A nanobody against ribosomal protein uL23

The surface this nanobody covered on large ribosomal subunit protein uL23, from Candidatus Dojkabacteria, comprised one face of a helix, a neighbouring strand and the loop joining them. Nothing was measured in a lab: the structures were predicted, and each effect was judged from the computed interface.

Target sequence: MVLIRPIITEKTLMLADKNNQFTFLVNSNAGKIEIAKAVTEKFNVSVLSVSVANTLGKRVRFGKARIEGQRETAKKAVVTLKKGDKISTFEIK

Starting nanobody: EVQLQASGGGLVQAGGSLRLSCAASRSIFSEYISGWYRQAPGKQRELVASILPGGSTYYPDSVKGRFAISRDNAENTVYLQMNSLKPEDTAVYYCNTFVGRGRQFWGQGTQVTVSS

Backbone model:
Amino acid sequence: MVLIRPIITEKTLMLADKNNQFTFLVNSNAGKIEIAKAVTEKFNVSVLSVSVANTLGKRVRFGKARIEGQRETAKKAVVTLKKGDKISTFEIK
Amino acid sequence: EVQLQASGGGLVQAGGSLRLSCAASRSIFSEYISGWYRQAPGKQRELVASILPGGSTYYPDSVKGRFAISRDNAENTVYLQMNSLKPEDTAVYYCNTFVGRGRQFWGQGTQVTVSS
């Protein structure tokens, strides 16, 4: 699994609206090309570029105990799309 | 339908260089993800370079710093510059364009042989 989830905040929605930049939480093992292919396949869009950063490298969400918190790292990916392409999850009326 | 035509392979001594070309039958490289793959006998096909529609590139560690992918949109051509070649780079090289929805186009392979 390459794409974990969209990251939806006021800032990321503005980036999507103004800059065609769409932000995802991705598997830390995913490279830029794997991310680009996953976005292309899932949303049928043209990916111009991918920027990645490891944020909070070892952070995992802990509930009670460590039963499921073994995700070692995740990273943010900012995906720039061709003008006119959209991802509906980032569209707010 | 897109046809891809790869060329530029050959025999080269270790430490040498080769430049592969992949010509497309029409203008596509500014829209789709393109790349070069290689396959040696008995091994799985592996990616060695990719270029995104916006021009960003990616390389696995095994070739990073030695291989460079580039694109000439006016000529509908993608290139692979291979420097500091090693015998383990010997393989059939293929170019590819990924269009999404599980579809992609492959060129015919071109043999690269690196002698020690």

Numbering is sequential along each chain, with no antibody scheme. At the start, the binder's I33, S50, L52, Y58 and F98 lay against the helix, and its Y37 hydrogen-bonded to target K37. Binder P53 and G54 met the strand, binder E31 formed a salt bridge with target K82, and the CDR3 backbone hydrogen-bonded to target E41. Each candidate was made from, and compared with, the best design so far, called the working design.

The first candidate carried S56→D + G100→R, and predicted affinity rose sharply. Where glycine had only grazed the helix, R100 lay along target N44 and V45, hydrogen-bonded to the N44 backbone and formed a salt bridge with target D85, despite the positive K82 nearby. The CDR3 backbone bonds to target E41 were lost, and D56, in CDR2, made only faint contact. The arginine looked the likelier contributor, though the pair was not separated. Both substitutions entered the working design.

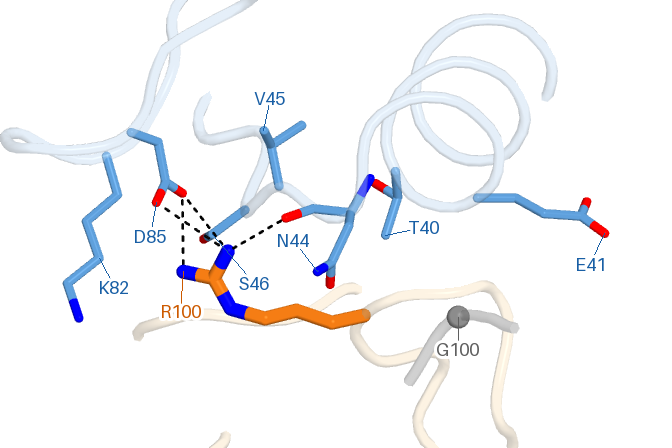
G100→R near target N44, V45, K82 and D85, with the old side chain gray, the new one orange and target residues blue. Only one of the repeated predictions is pictured each time, with dashes for its possible hydrogen bonds; a bond that most other predictions lack is treated as absent in the text.

With R100→G + R101→D, the nanobody was predicted to bind far worse. Glycine gave up the hold on target N44, V45 and D85, while D101 merely skimmed the N44 that R101 had rested against. Since binder D56 was still present, it apparently could not make up for these changes in CDR3.

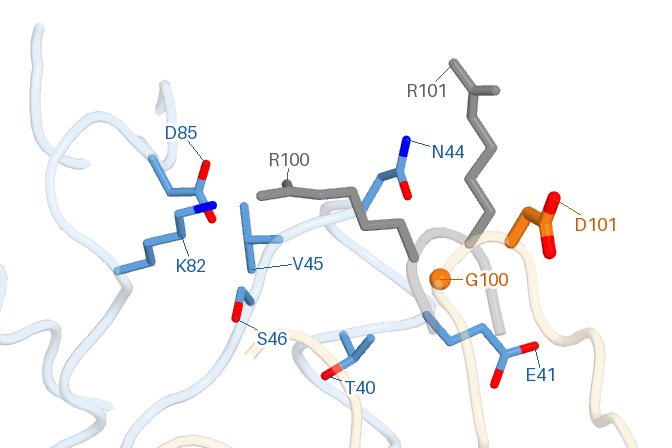
R100→G + R101→D beside target E41, N44, V45 and D85.

Next came R101→N + G102→Y, and predicted affinity fell steeply. Binder R101 had leaned on target N44, with G102 just reaching target E41. The candidate could not be placed reliably, so crowding of the helix by the tyrosine ring was only a conjecture.

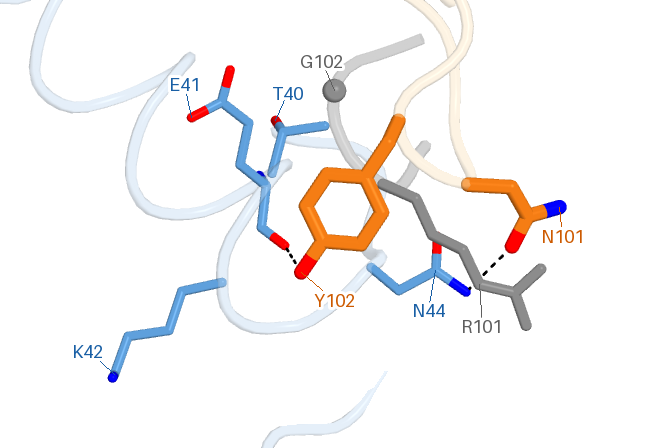
R101→N + G102→Y with target T40, E41 and N44.

The single substitution E31→R, in CDR1, lowered predicted affinity greatly. The glutamate had made a salt bridge with target K82 and a backbone hydrogen bond to target S46, and arginine kept neither. The likely cause was the replacement of a complementary charge with one that the lysine repels.

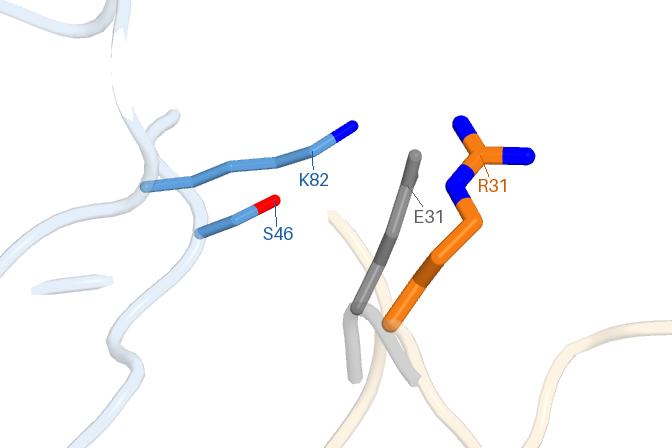
E31→R opposite target S46 and K82.

The candidate with F98→L + R101→P was predicted to bind much worse. The binder's F98 ring had spanned target K37 and T40, whereas leucine reached only T40. Proline settled against target T40, E41 and N44, but the adjacent binder R100 came away from target V45. Reduced helix coverage or a stiffer CDR3 could have been responsible.

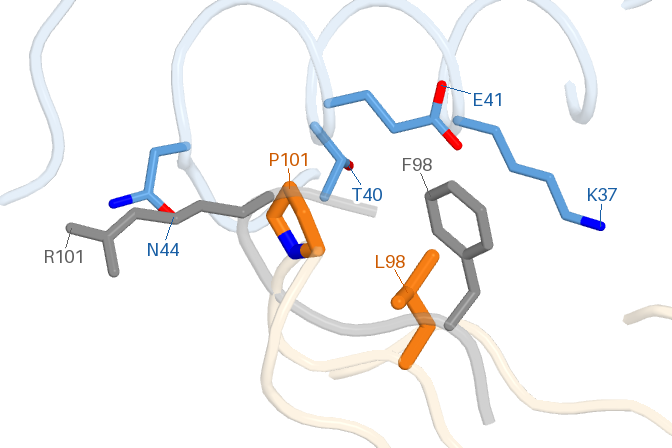
F98→L + R101→P against target K37, T40, E41 and N44.

In CDR2, G54→Y raised predicted affinity. The main-chain hydrogen bond with target L48 survived, and the new ring lay over target L48 and S49, probably burying strand surface that glycine had left open. Elsewhere, binder L52 regained contact with target A36, and binder R101 gained a main-chain bond with target T40. The working design took up Y54.

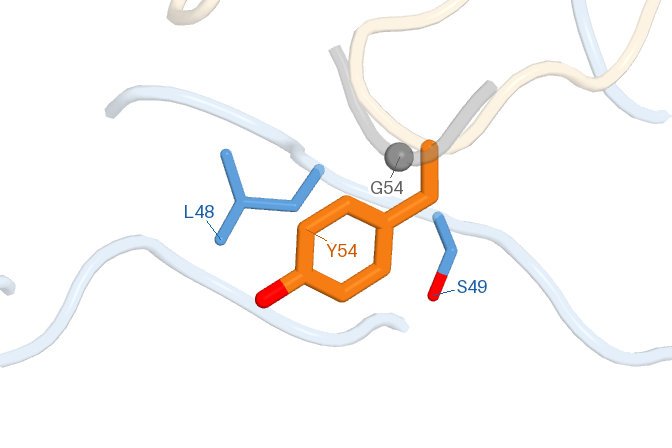
G54→Y beside target L48 and S49.

When S30→R + L52→K + G102→S were made together, predicted affinity dropped a long way. Binder S30 and G102 had been marginal, but L52 had nestled against target I33, A36 and S49. A charge on that largely nonpolar patch was a plausible liability, although no dependable arrangement of the complex emerged to show it.

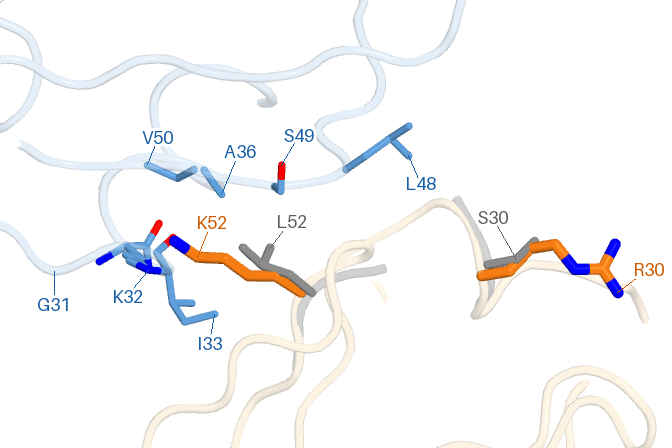
S30→R + L52→K overlaid on the working design's pose, near target I33, A36, L48 and S49.

The combination L52→Q + Y54→I + G102→N was predicted to bind far worse. It put a polar amide where leucine had met target I33 and A36, removed the ring over target L48, and added a side chain near target E41. With the binding geometry uncertain, no one change could be blamed.

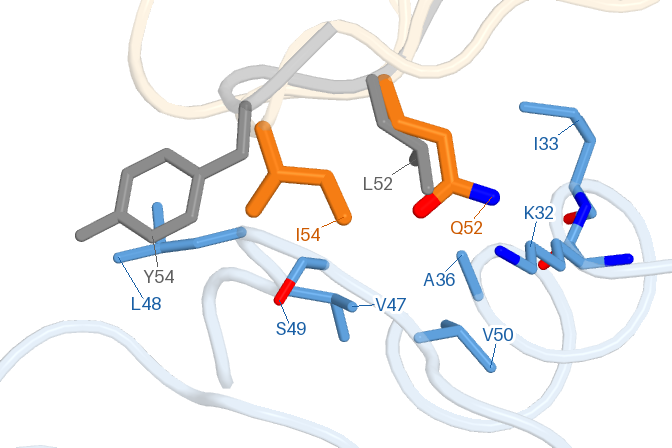
L52→Q + Y54→I laid onto the working design's pose, with target I33, A36, L48 and S49.

For L52→G + Y58→F + R100→N, predicted affinity fell heavily. The binder lost the leucine that had covered target I33 and A36, the hydroxyl of a ring beside that I33, and the charge paired with target D85. The new contacts could not be trusted, but the binder had plausibly lost support on both helix and loop.

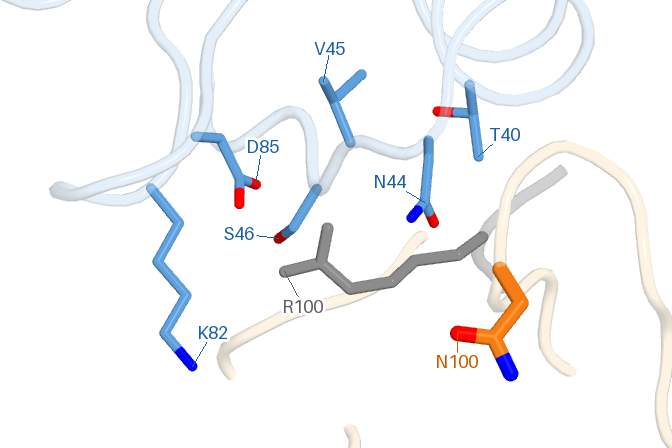
R100→N superimposed on the working design's pose, near target N44, V45 and D85.

Pairing R100→G + G102→A brought a large fall in predicted affinity. Alanine added contact with target T40 and E41, but the arginine's bonds to target N44 and D85 vanished, as did backbone bonds from binder E31 to target S46 and binder R101 to target T40. A methyl group on the helix seemed poor compensation.

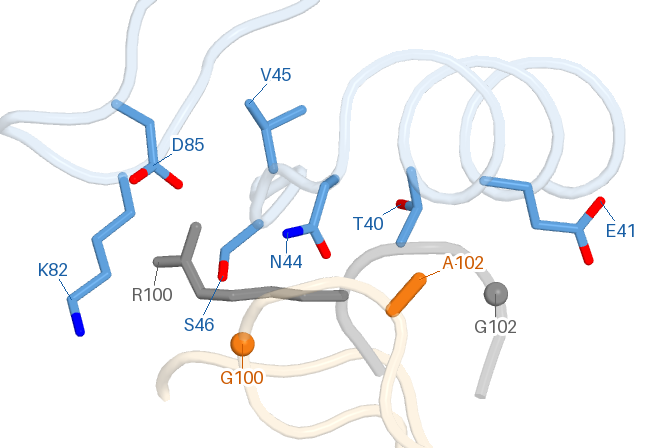
R100→G + G102→A among target T40, E41, N44 and D85.

On its own, F98→H was predicted to bind much worse. Phenylalanine by then covered target K37, T40 and E41, of which histidine kept only K37. Binder R100 also lost its packing against target N44, and R101 its bond with target T40. Together with the earlier leucine, this suggested that a broad nonpolar ring both covers the helix and steadies CDR3.

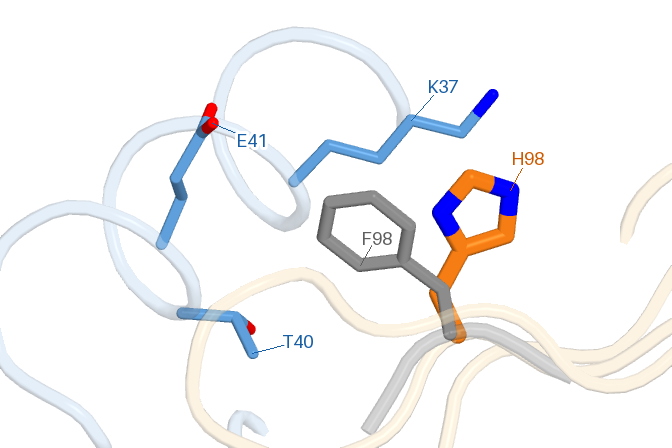
F98→H facing target K37, T40 and E41.

The substitution Y58→L, in CDR2, left predicted affinity about level. Leucine rested on target I33 as tyrosine had, so nonpolar contact there appeared sufficient without the ring or hydroxyl. The working design retained Y58.

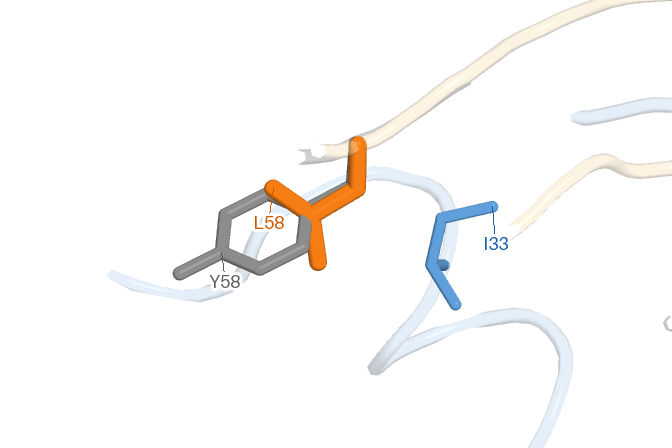
Y58→L next to target I33.

With S50→T + Y54→H + G102→Q, predicted affinity fell sharply. Binder S50, against target I33, and G102, near target T40 and E41, both grew, while the ring over target L48 became more polar. Crowding or poorer packing was conceivable, but the modelled complex was too uncertain to say.

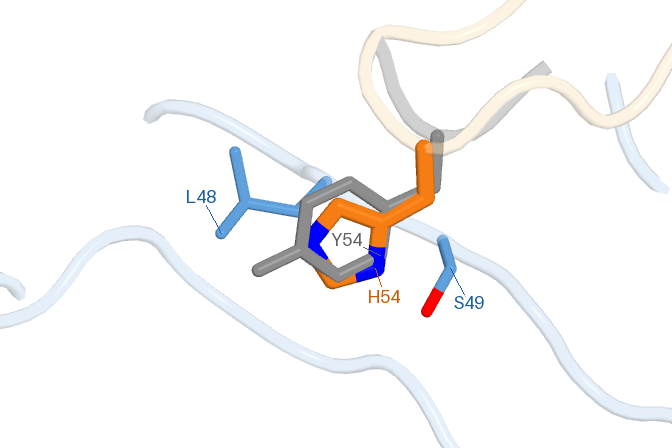
Y54→H with target L48 and S49.

The candidate carrying I33→L + V99→T + R101→G was predicted to bind better. In CDR1, the binder's new L33 kept target K37 and exchanged target A36 for target I33. T99, like the valine, hardly reached target T40. G101 preserved the main-chain bond with T40 and replaced packing against target N44 with a backbone hydrogen bond to it. A better-fitting leucine or a more pliable CDR3 might have helped, and all three substitutions were carried forward.

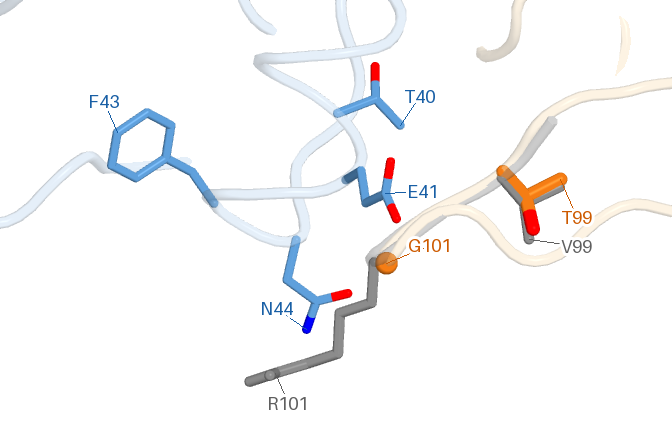
V99→T + R101→G near target T40, E41 and N44.

After Y54→D + Y58→N + G102→D, predicted affinity was far lower. Binder D54 kept its main-chain bond with target L48 but no longer covered that residue, N58 set a polar group against target I33, and D102 sat close to the likewise negative target E41. Lost nonpolar burial and charge repulsion may both have contributed.

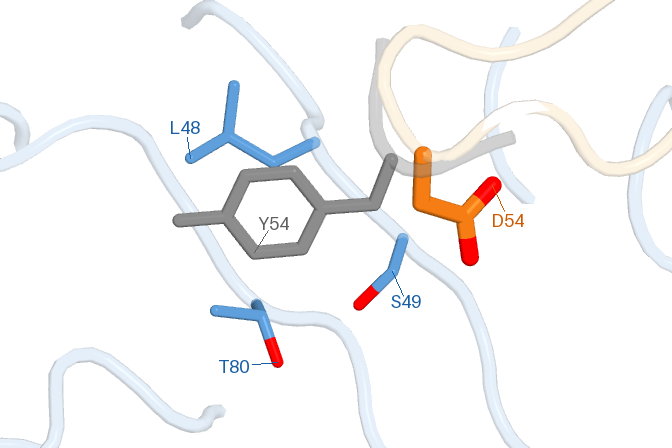
Y54→D alongside target L48, S49 and T80.

The substitutions D56→S + R100→G cut predicted affinity severely. In the working design, D56 had by now formed a salt bridge with target K32, and R100 still engaged target N44 and D85. Neither replacement held a lasting contact, and binder G101 lost its bonds to target T40 and N44, suggesting that the arginine also held the neighbouring backbone in place.

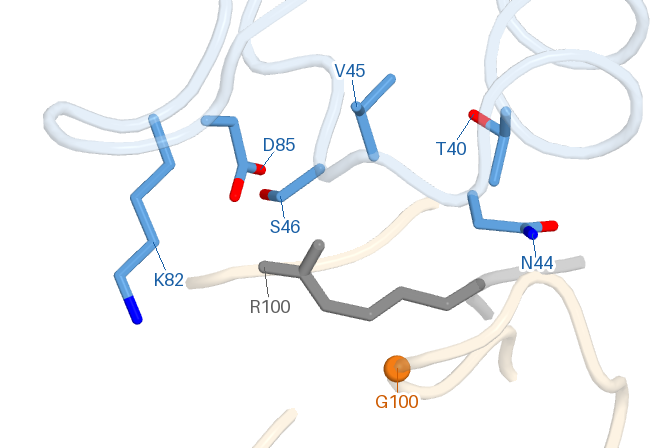
R100→G with target T40, N44, V45 and D85.

A candidate with only P53→A was predicted to bind far worse. The proline had sat against target L48, and the alanine version found no reliable placement. Proline's rigid ring may have shaped CDR2 for the flanking L52 and Y54, since its own modest contact hardly explained so large an effect.

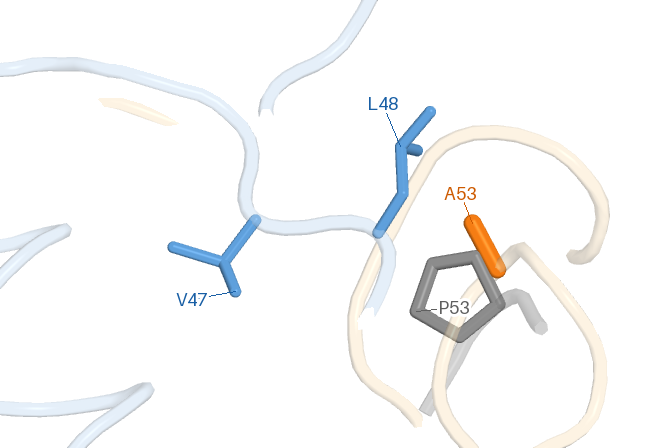
P53→A beside target V47 and L48.

In CDR1, Y32→H left predicted affinity essentially unchanged. Tyrosine had lain against target S46, which histidine only brushed, and binder F98 lost touch with target E41. Those contacts seemed to matter little, and Y32 stayed.

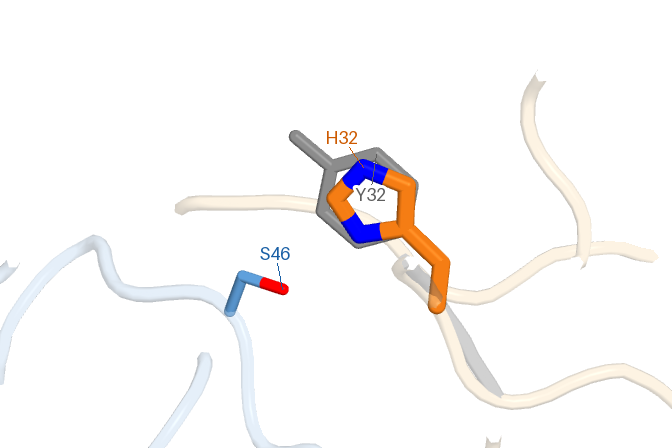
Y32→H next to target S46.

The best design overall carried I33→L + G54→Y + S56→D + V99→T + G100→R + R101→G. It had a confidently modelled interface and was predicted to bind far better than the starting nanobody.

Final sequence: EVQLQASGGGLVQAGGSLRLSCAASRSIFSEYLSGWYRQAPGKQRELVASILPYGDTYYPDSVKGRFAISRDNAENTVYLQMNSLKPEDTAVYYCNTFTRGGRQFWGQGTQVTVSS

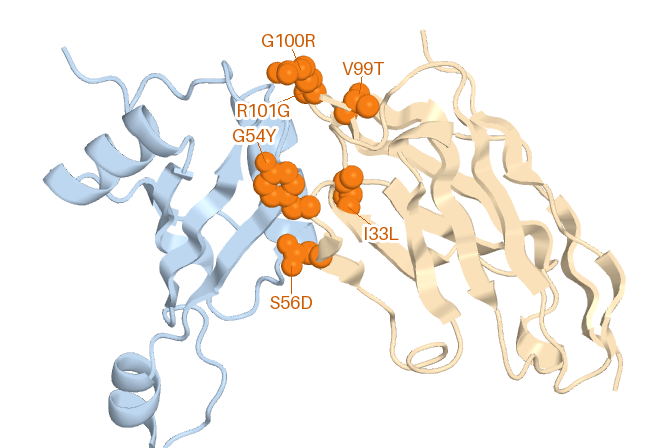
The whole final complex, with the target pale blue, the binder pale orange and side chains that differ from the start as orange spheres.

On the target's loops, the predictions favored complementary charges: a glutamate at binder position 31 for target K82, and an arginine at 100 running past target N44 and V45 to D85. That arginine was never changed alone, but every candidate that removed it was predicted to bind far worse. On the helix, they favored phenylalanine at binder 98 over target K37 and T40 and, less certainly, leucines at 33 and 52 around target I33 and an aspartate at 56 for target K32. On the strand, they favored proline at binder 53 and tyrosine at 54, covering target L48 while keeping the main-chain bond. Binder position 58 tolerated leucine, and 32 tolerated histidine.

The predictions argued against a positive charge at binder 31, a smaller or more polar residue at 98, and loss of the proline at 53. On evidence from combined substitutions only, they also disfavored polar residues at binder 52 and any side chain at 102, and favored glycines at 101 and 102, where CDR3 passed the end of the target's helix.